The target is a bacterial protein containing a CopZ zinc binding domain. The binding site runs across several of its strands and the loops around them, combining nonpolar side chains, exposed backbone and lysines.

Target sequence: MSQFKTCPACGKIWLLRENFLKDAELSLVGYNVNFKQLELGLFLFNHTCGTTLAIPAGQFFDMYRGTIPAERMTDTPYCERHCKFQEDLSRCPVPCECAFVREIIQIIRNYPRGQRDLAPQG

Starting design, a 72-residue minibinder: GPLFFIIEVKATIEEIAEIAESVAAKLQKKLGKNLRLFPSPRQDFIKDGIYEFDIYDDDGEEIAHLIIINNN

Modelled complex:
């Protein structure tokens, strides 16, 4: 099994997805939608070393356990067009097939860092 | 103007992202400046097997345009 991610600019290695998600050096800054295959969209993370890392969105899909609507609402009058802008990380409130990916974005943005009892001062 | 790269591969999406990141990393080292990688906002990303990326410096100047054609 290979590492989850290696930064080609600075060489940092994240062995597990959890190591990546809890690392304060990374910031989720974008989501590029692939409307043909949602799993092939890209999440964009800035790293403090000065580069941007891209990870296929499908590597995070198991983090979502809810329902996924069958209908794609893209370009209907109900669509709020969040998926048209890579920097838009907002929830989608419309019952659209794409909306669950934006729930995953919230899970990633809010991922706990050292929230277990490892803090020495209590 | 920006540099222009076209790369043909047989690769997974993970490998395609890594190739794009590696191009940016090599340019970053060569130019001695931070570079950010963005998928192009053009419609071509939705074409099967074609991935476009823009590479910018920290001043917002486009340094390179990268097209990866995946024959998988």
């Amino acid at each position: 099994m290979s590492q989850f991610k290696t930064c080609p600019a600075c060489g940092k290695i994240w062995l597990l997805r959890e190591n990546f998600l809890k690392d304060a050096e990374l910031s989720l800054v974008g989501y590029n939608v692939n409307f043909k295959q949602l799993e092939l969209g890209l999440f964009l993370f800035n790293h403090t070393c000065g580069t941007t890392l891209a990870i296929p969105a499908g590597q995070f899909f198991d983090m979502y356990r809810g329902t996924i609507p069958a209908e794609r609402m893209t370009d209907t009058p109900y669509c709020e067009r969040h998926c048209k802008f890579q920097e838009d990380l907002s929830r989608c409130p419309v019952p659209c097939e794409c909306a669950f990916v934006r729930e995953i974005i919230q899970i990633i943005r809010n991922y706990p860092r050292g929230q277990r009892d490892l803090a020495p001062q209590g | 103007g920006p540099l222009f790269f076209i790369i043909e591969v047989k690769a997974t999406i993970e490998e395609i992202a890594e190739i794009a990141e590696s191009v940016a990393a090599k340019l970053q080292k060569k130019l001695g400046k931070n570079l950010r990688l963005f998928p192009s906002p053009r419609q071509d990303f939705i074409k099967d097997g074609i991935y476009e990326f823009d590479i910018y410096d920290d001043d917002g100047e486009e340094i390179a345009h990268l097209i990866i054609i995946n024959n998988n």

The binder's first helix lies along target Pro8, Ala9 and Leu53 to Pro56, while its second and third strands reach target Leu42, Leu44 and Asn46. All structures and outcomes here come from computational prediction, and real binding may differ.

The first variant carries Glu21Asp, and its predicted affinity is higher. In the binder's first helix, Asp21 does what glutamate did: it forms a salt bridge with target Lys5, rests against Pro8 and Leu53, and hydrogen bonds to the Ala54 backbone. Elsewhere, binder Tyr51 gains a hydrogen bond to the backbone of target Leu40. The shorter acid may let the binder settle differently, though its own contacts do not explain the gain. This becomes the working design.

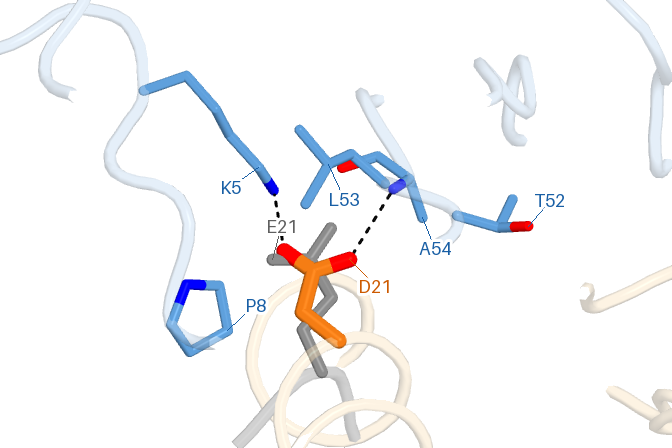
Glu21Asp near target Lys5, Pro8, Leu53 and Ala54, with the old side chain in gray, the new one in orange and target residues in blue. Each close-up shows one of several predicted models, with close polar atoms joined by dashes; a bond that most other predictions lack is treated as absent in the text.

Phe45Leu, in a binder loop, is predicted to be harmless. The phenylalanine lies against target Val33 and Phe35, whereas leucine finds no lasting contact. That nonpolar patch apparently contributes little here. With no gain, the working design keeps Phe45.

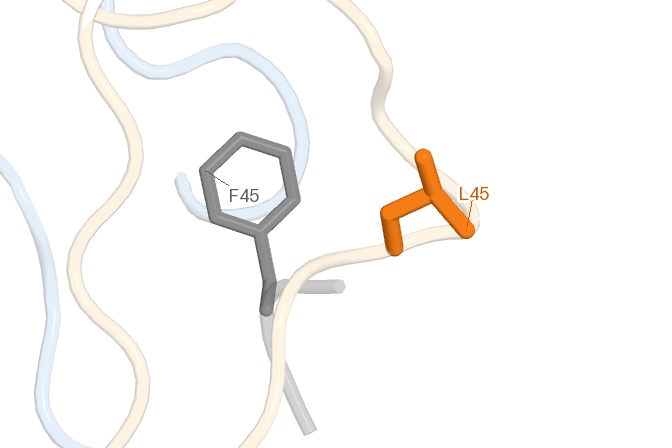
Phe45Leu with the old binder laid onto the new pose, and no target residue near enough to draw.

With Phe53Val, the binder is predicted to bind far more weakly. From the third strand, the ring reaches target Leu42 and Leu44, and valine holds contact with neither. Binder Gln28 also loses its hydrogen bond to the target Cys49 backbone. Valine suits a strand, but is probably too short to fill this hydrophobic space. Phe53 stays.

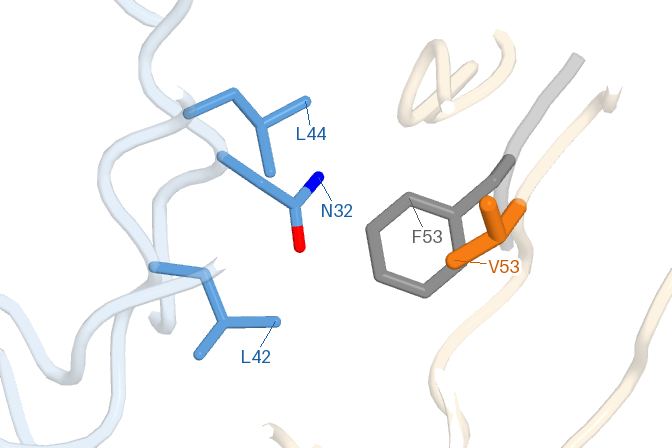
Phe53Val beside target Asn32, Leu42 and Leu44.

Ile46Val leaves predicted affinity about the same. The loop isoleucine only grazes target Lys36, and valine brushes Asn32 and Val33 instead. With such light contact, one carbon fewer seems to matter little, and the mutation is set aside.

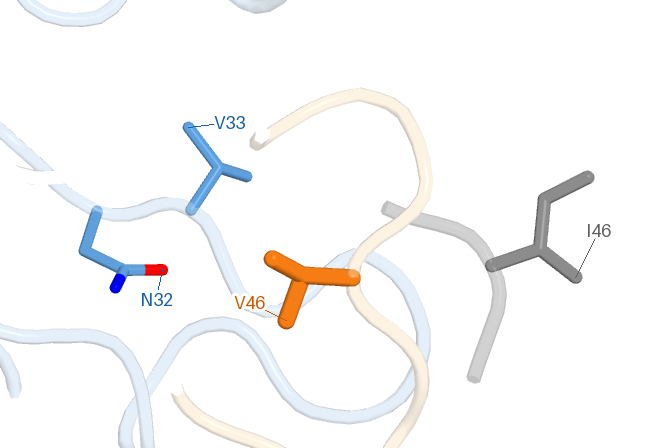
Ile46Val near target Asn32 and Val33, with the old binder superimposed on the new pose.

Gln28Lys is predicted to be helpful. Like glutamine, the lysine in the first helix hydrogen bonds to the backbone of target Cys49, but it also lies against Ala9 and Gly50. Its longer carbon chain plausibly covers these small residues while the amine still reaches the backbone. Lys28 joins Asp21 in the working design.

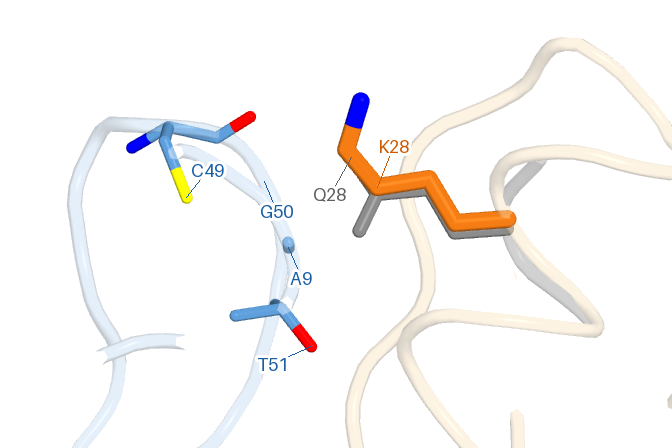
Gln28Lys alongside target Ala9, Cys49, Gly50 and Thr51.

Arg36Lys, in the second strand, is predicted to be neutral. Both long, positively charged side chains lean on target Asn46, which suggests that either can do this job. Binder Glu14 loses touch with target Pro56 at no evident cost. Arg36 is retained.

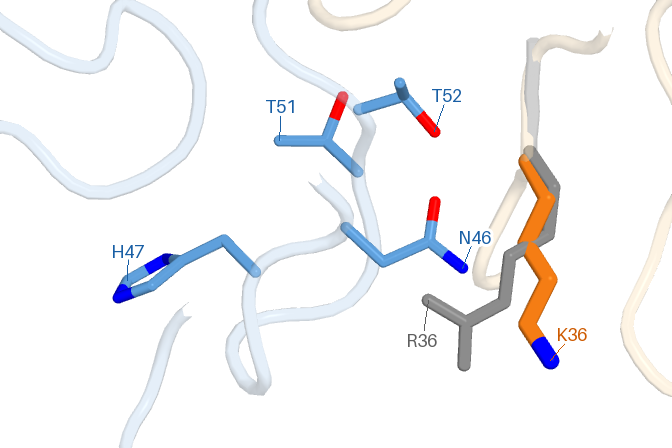
Arg36Lys near target Asn46, His47, Thr51 and Thr52.

Lys28Leu lowers predicted affinity. Leucine cannot hydrogen bond to the target Cys49 backbone, and it only skims Ala9 and Cys49 to Thr51. The Glu14 contact with target Pro56 disappears too, but that was tolerated in the previous variant, so the missing polar tip and looser fit are likelier causes. Lys28 remains.

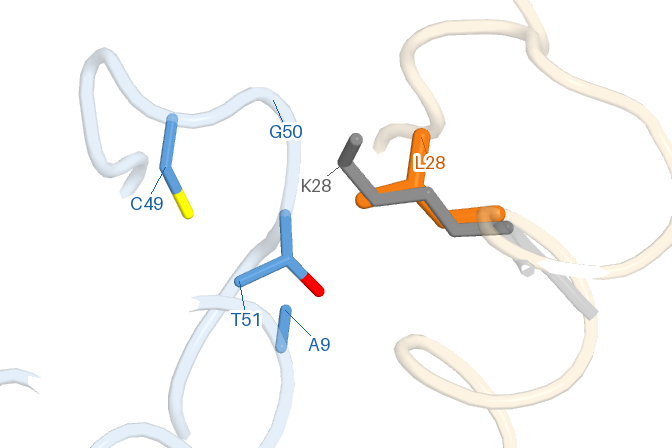
Lys28Leu beside target Ala9, Cys49, Gly50 and Thr51.

For Gln43Phe, predicted affinity is essentially unchanged. The loop glutamine touches target Phe85, but the new ring settles against nothing on the target. An aromatic neighbour evidently does not guarantee stacking, and the mutation is not adopted.

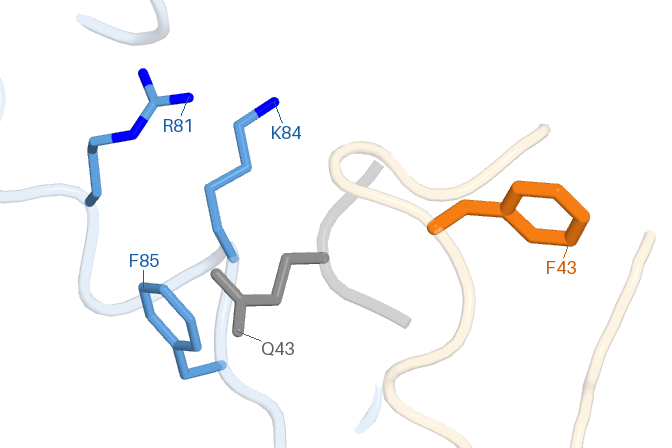
Gln43Phe in the vicinity of target Arg81, Lys84 and Phe85.

The Lys47Asp variant is predicted to bind more tightly. Lysine in this binder loop has no stable partner, while aspartate forms a salt bridge with target Lys36. Reversing the charge probably replaces a repulsion with an attraction. Binder Phe38 also picks up contacts with target Gln86 and Glu87, which may contribute. The working design now holds Asp21, Lys28 and Asp47.

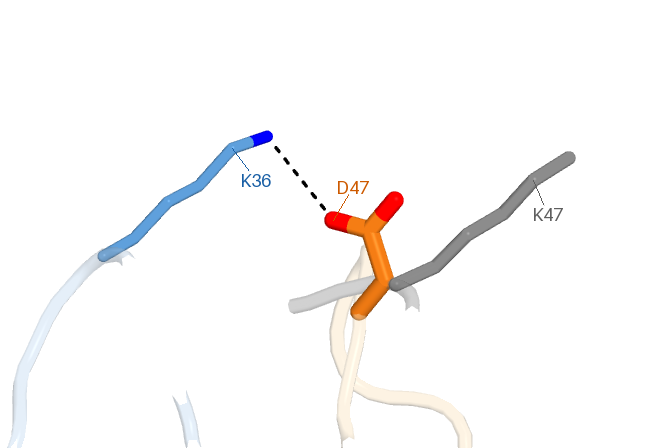
Lys47Asp and target Lys36.

Tried on this updated design, Lys28Leu is again predicted to be harmful. Leucine now sits properly against target Gly50 and Thr51, but lacks the Ala9 contact and the hydrogen bond to the Cys49 backbone. Nonpolar contact alone seems a poor substitute, so Lys28 stays.

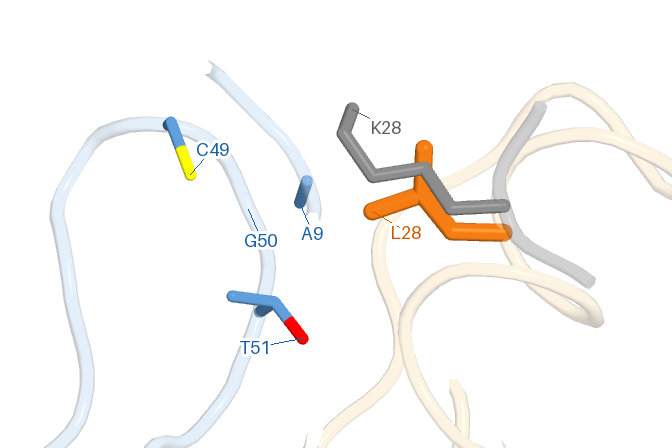
Lys28Leu in the Asp47 design, with target Ala9, Cys49, Gly50 and Thr51.

Ala17Leu brings a steep fall in predicted affinity. Alanine in the first helix sits directly against target Ala54, and with leucine the complex has no reliable predicted arrangement. There are thus no new contacts to interpret, but a likely reason is that the larger side chain pushes the helix off the target strand. Ala17 is kept.

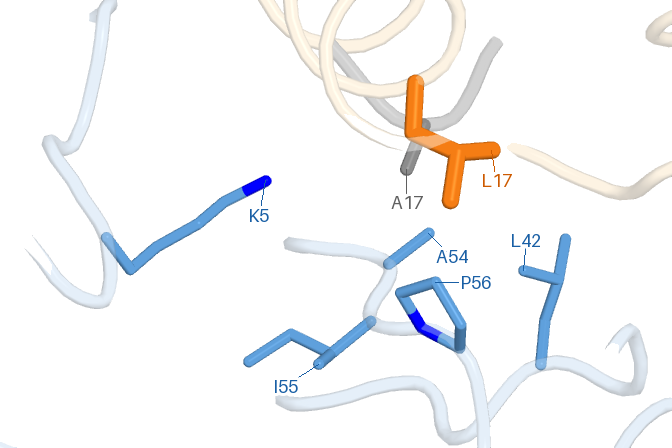
Ala17Leu among target Lys5, Leu42, Ala54, Ile55 and Pro56.

Asp21Leu is predicted to be very harmful, and the binder can no longer be placed with confidence. Leucine resembles aspartate in shape, but can form neither the salt bridge to target Lys5 nor the hydrogen bond to the Ala54 backbone. Covering those polar groups without pairing them is probably costly, even with nonpolar Pro8 and Leu53 close by. The acid stays.

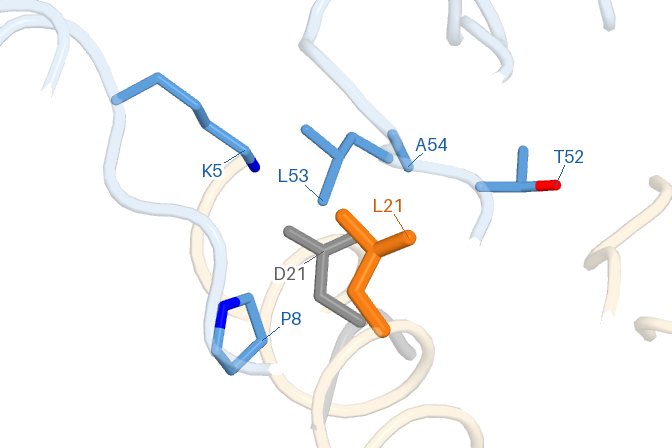
Asp21Leu laid onto the earlier design's pose, with target Lys5, Pro8, Leu53 and Ala54.

Predicted affinity is lower with Leu37Ile. This second-strand residue keeps its backbone hydrogen bond to target Thr52, and isoleucine adds packing against that threonine. Neighbouring contacts shift, however: binder Phe38 trades target Glu87 for Leu44, binder Pro39 leaves Gln86, and binder Phe45 leaves Phe35. Branching closer to the backbone may nudge the strand out of its preferred position. The working design keeps Leu37.

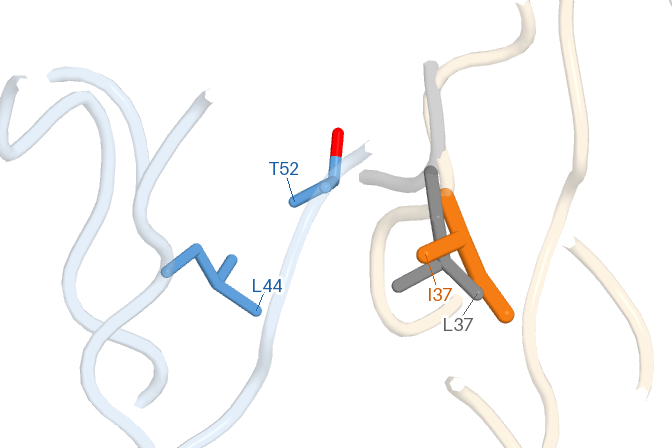
Leu37Ile next to target Leu44 and Thr52.

Asn34Tyr makes no appreciable difference to predicted affinity. The binder's loop asparagine touches target Gly50; tyrosine keeps that contact, adds Cys49 and hydrogen bonds to the Thr48 backbone. The contacts do not explain why these additions bring no benefit, and the mutation is not carried forward.

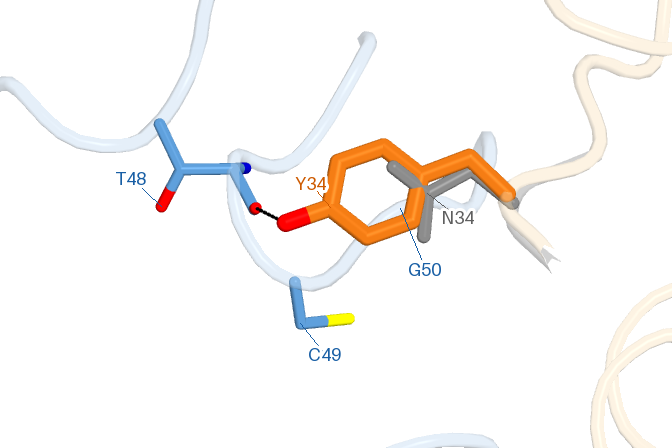
Asn34Tyr by target Thr48, Cys49 and Gly50.

Asp21Glu, which restores the starting residue, is predicted to be harmless. Glutamate makes the same contacts with target Lys5, Pro8, Leu53 and Ala54. Aspartate's earlier advantage does not show with Lys28 and Asp47 present, suggesting that the acidic group matters more than the length of its chain. Asp21 remains in the working design.

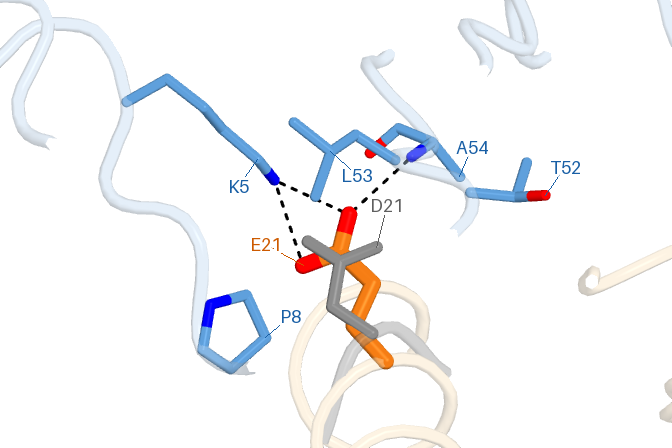
Asp21Glu near target Lys5, Pro8, Leu53 and Ala54.

The Ala17Phe variant is predicted to bind much more weakly. As with leucine, the close fit of alanine against target Ala54 gives way to a complex that cannot be modelled reliably. Both results point to a gap too narrow for a bulky side chain, and Ala17 stays.

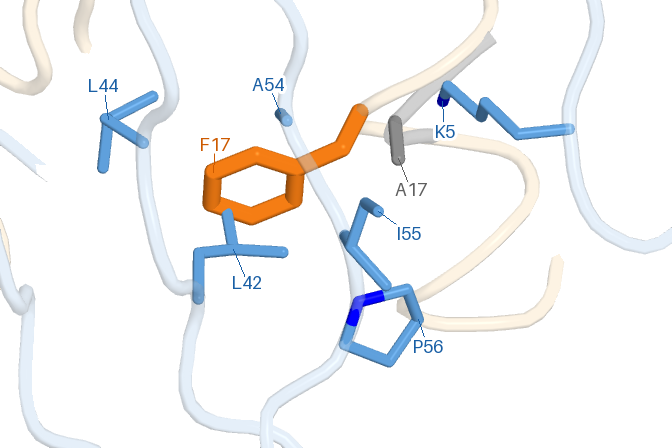
Ala17Phe laid onto the earlier design's pose, with target Leu42, Leu44, Ala54 and Pro56.

Ala25Val sharply reduces predicted affinity. Valine still touches target Pro8 and Ala9, but binder Lys28, a helical turn away, loses its hydrogen bond to the Cys49 backbone. Binder Ile46 also replaces Phe45 against target Phe35. The extra methyl groups may wedge the helix outward, and valine is also less suited to helices than alanine. The mutation is dropped.

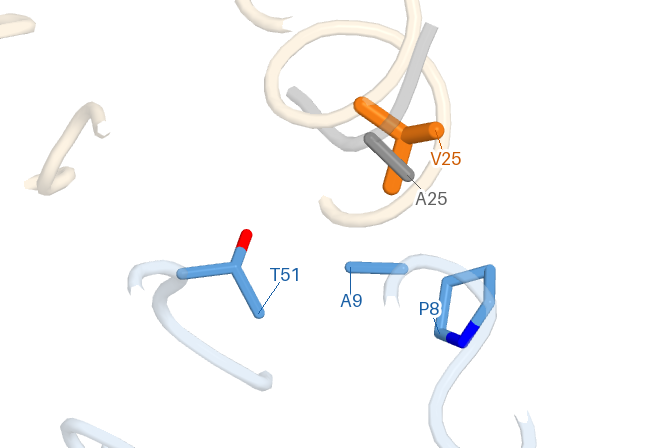
Ala25Val facing target Pro8, Ala9 and Thr51.

Arg36Leu is predicted to be harmful. In the current working design, the arginine lies along target Asn46 and Gly50 and hydrogen bonds to the backbones of His47 and Thr51. Leucine loses those bonds and makes only glancing contact with Asn46 and Thr52. Since lysine was tolerated earlier, the position seems to call for length and a polar end. Arg36 stays.

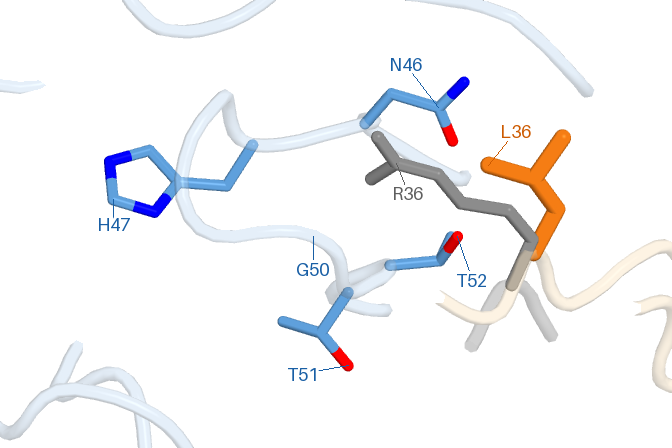
Arg36Leu near target Asn46, His47, Gly50, Thr51 and Thr52.

The best design overall carries Glu21Asp, Gln28Lys and Lys47Asp. Its predicted affinity is much higher than that of the starting design, and its interface is modelled with confidence.

Final sequence: GPLFFIIEVKATIEEIAEIADSVAAKLKKKLGKNLRLFPSPRQDFIDDGIYEFDIYDDDGEEIAHLIIINNN

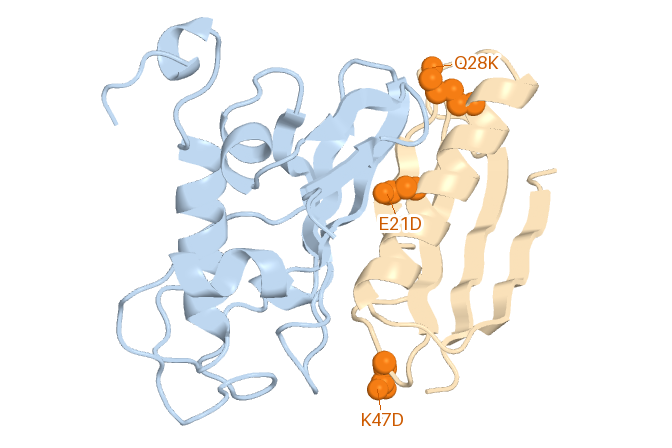
The whole final complex, with the target in pale blue, the binder in pale orange and the side chains that differ from the start as orange spheres.

Against this target, the predictions favor a helix that sits close to the surface. That means alanine at binder positions 17 and 25, facing target Ala54 and Pro8 with Ala9, and an acid at 21 to pair with target Lys5 and the Ala54 backbone. At binder position 28 they favor lysine, which combines packing with a hydrogen bond to the target Cys49 backbone.

Beyond the helix, they favor a long, basic side chain at binder position 36 near target Asn46, leucine at 37 where the backbone bonds to target Thr52, a large hydrophobic group such as phenylalanine at 53 against target Leu42, and aspartate at 47 opposite target Lys36. Binder loop positions 34, 43, 45 and 46 each tolerate the one substitution tried, without predicted benefit.

The changes to avoid, by these predictions, are added bulk at binder positions 17 and 25, a small side chain at 53, isoleucine at 37, and nonpolar replacements at 21, 28 and 36, where the target offers a charge or exposed backbone to a polar partner.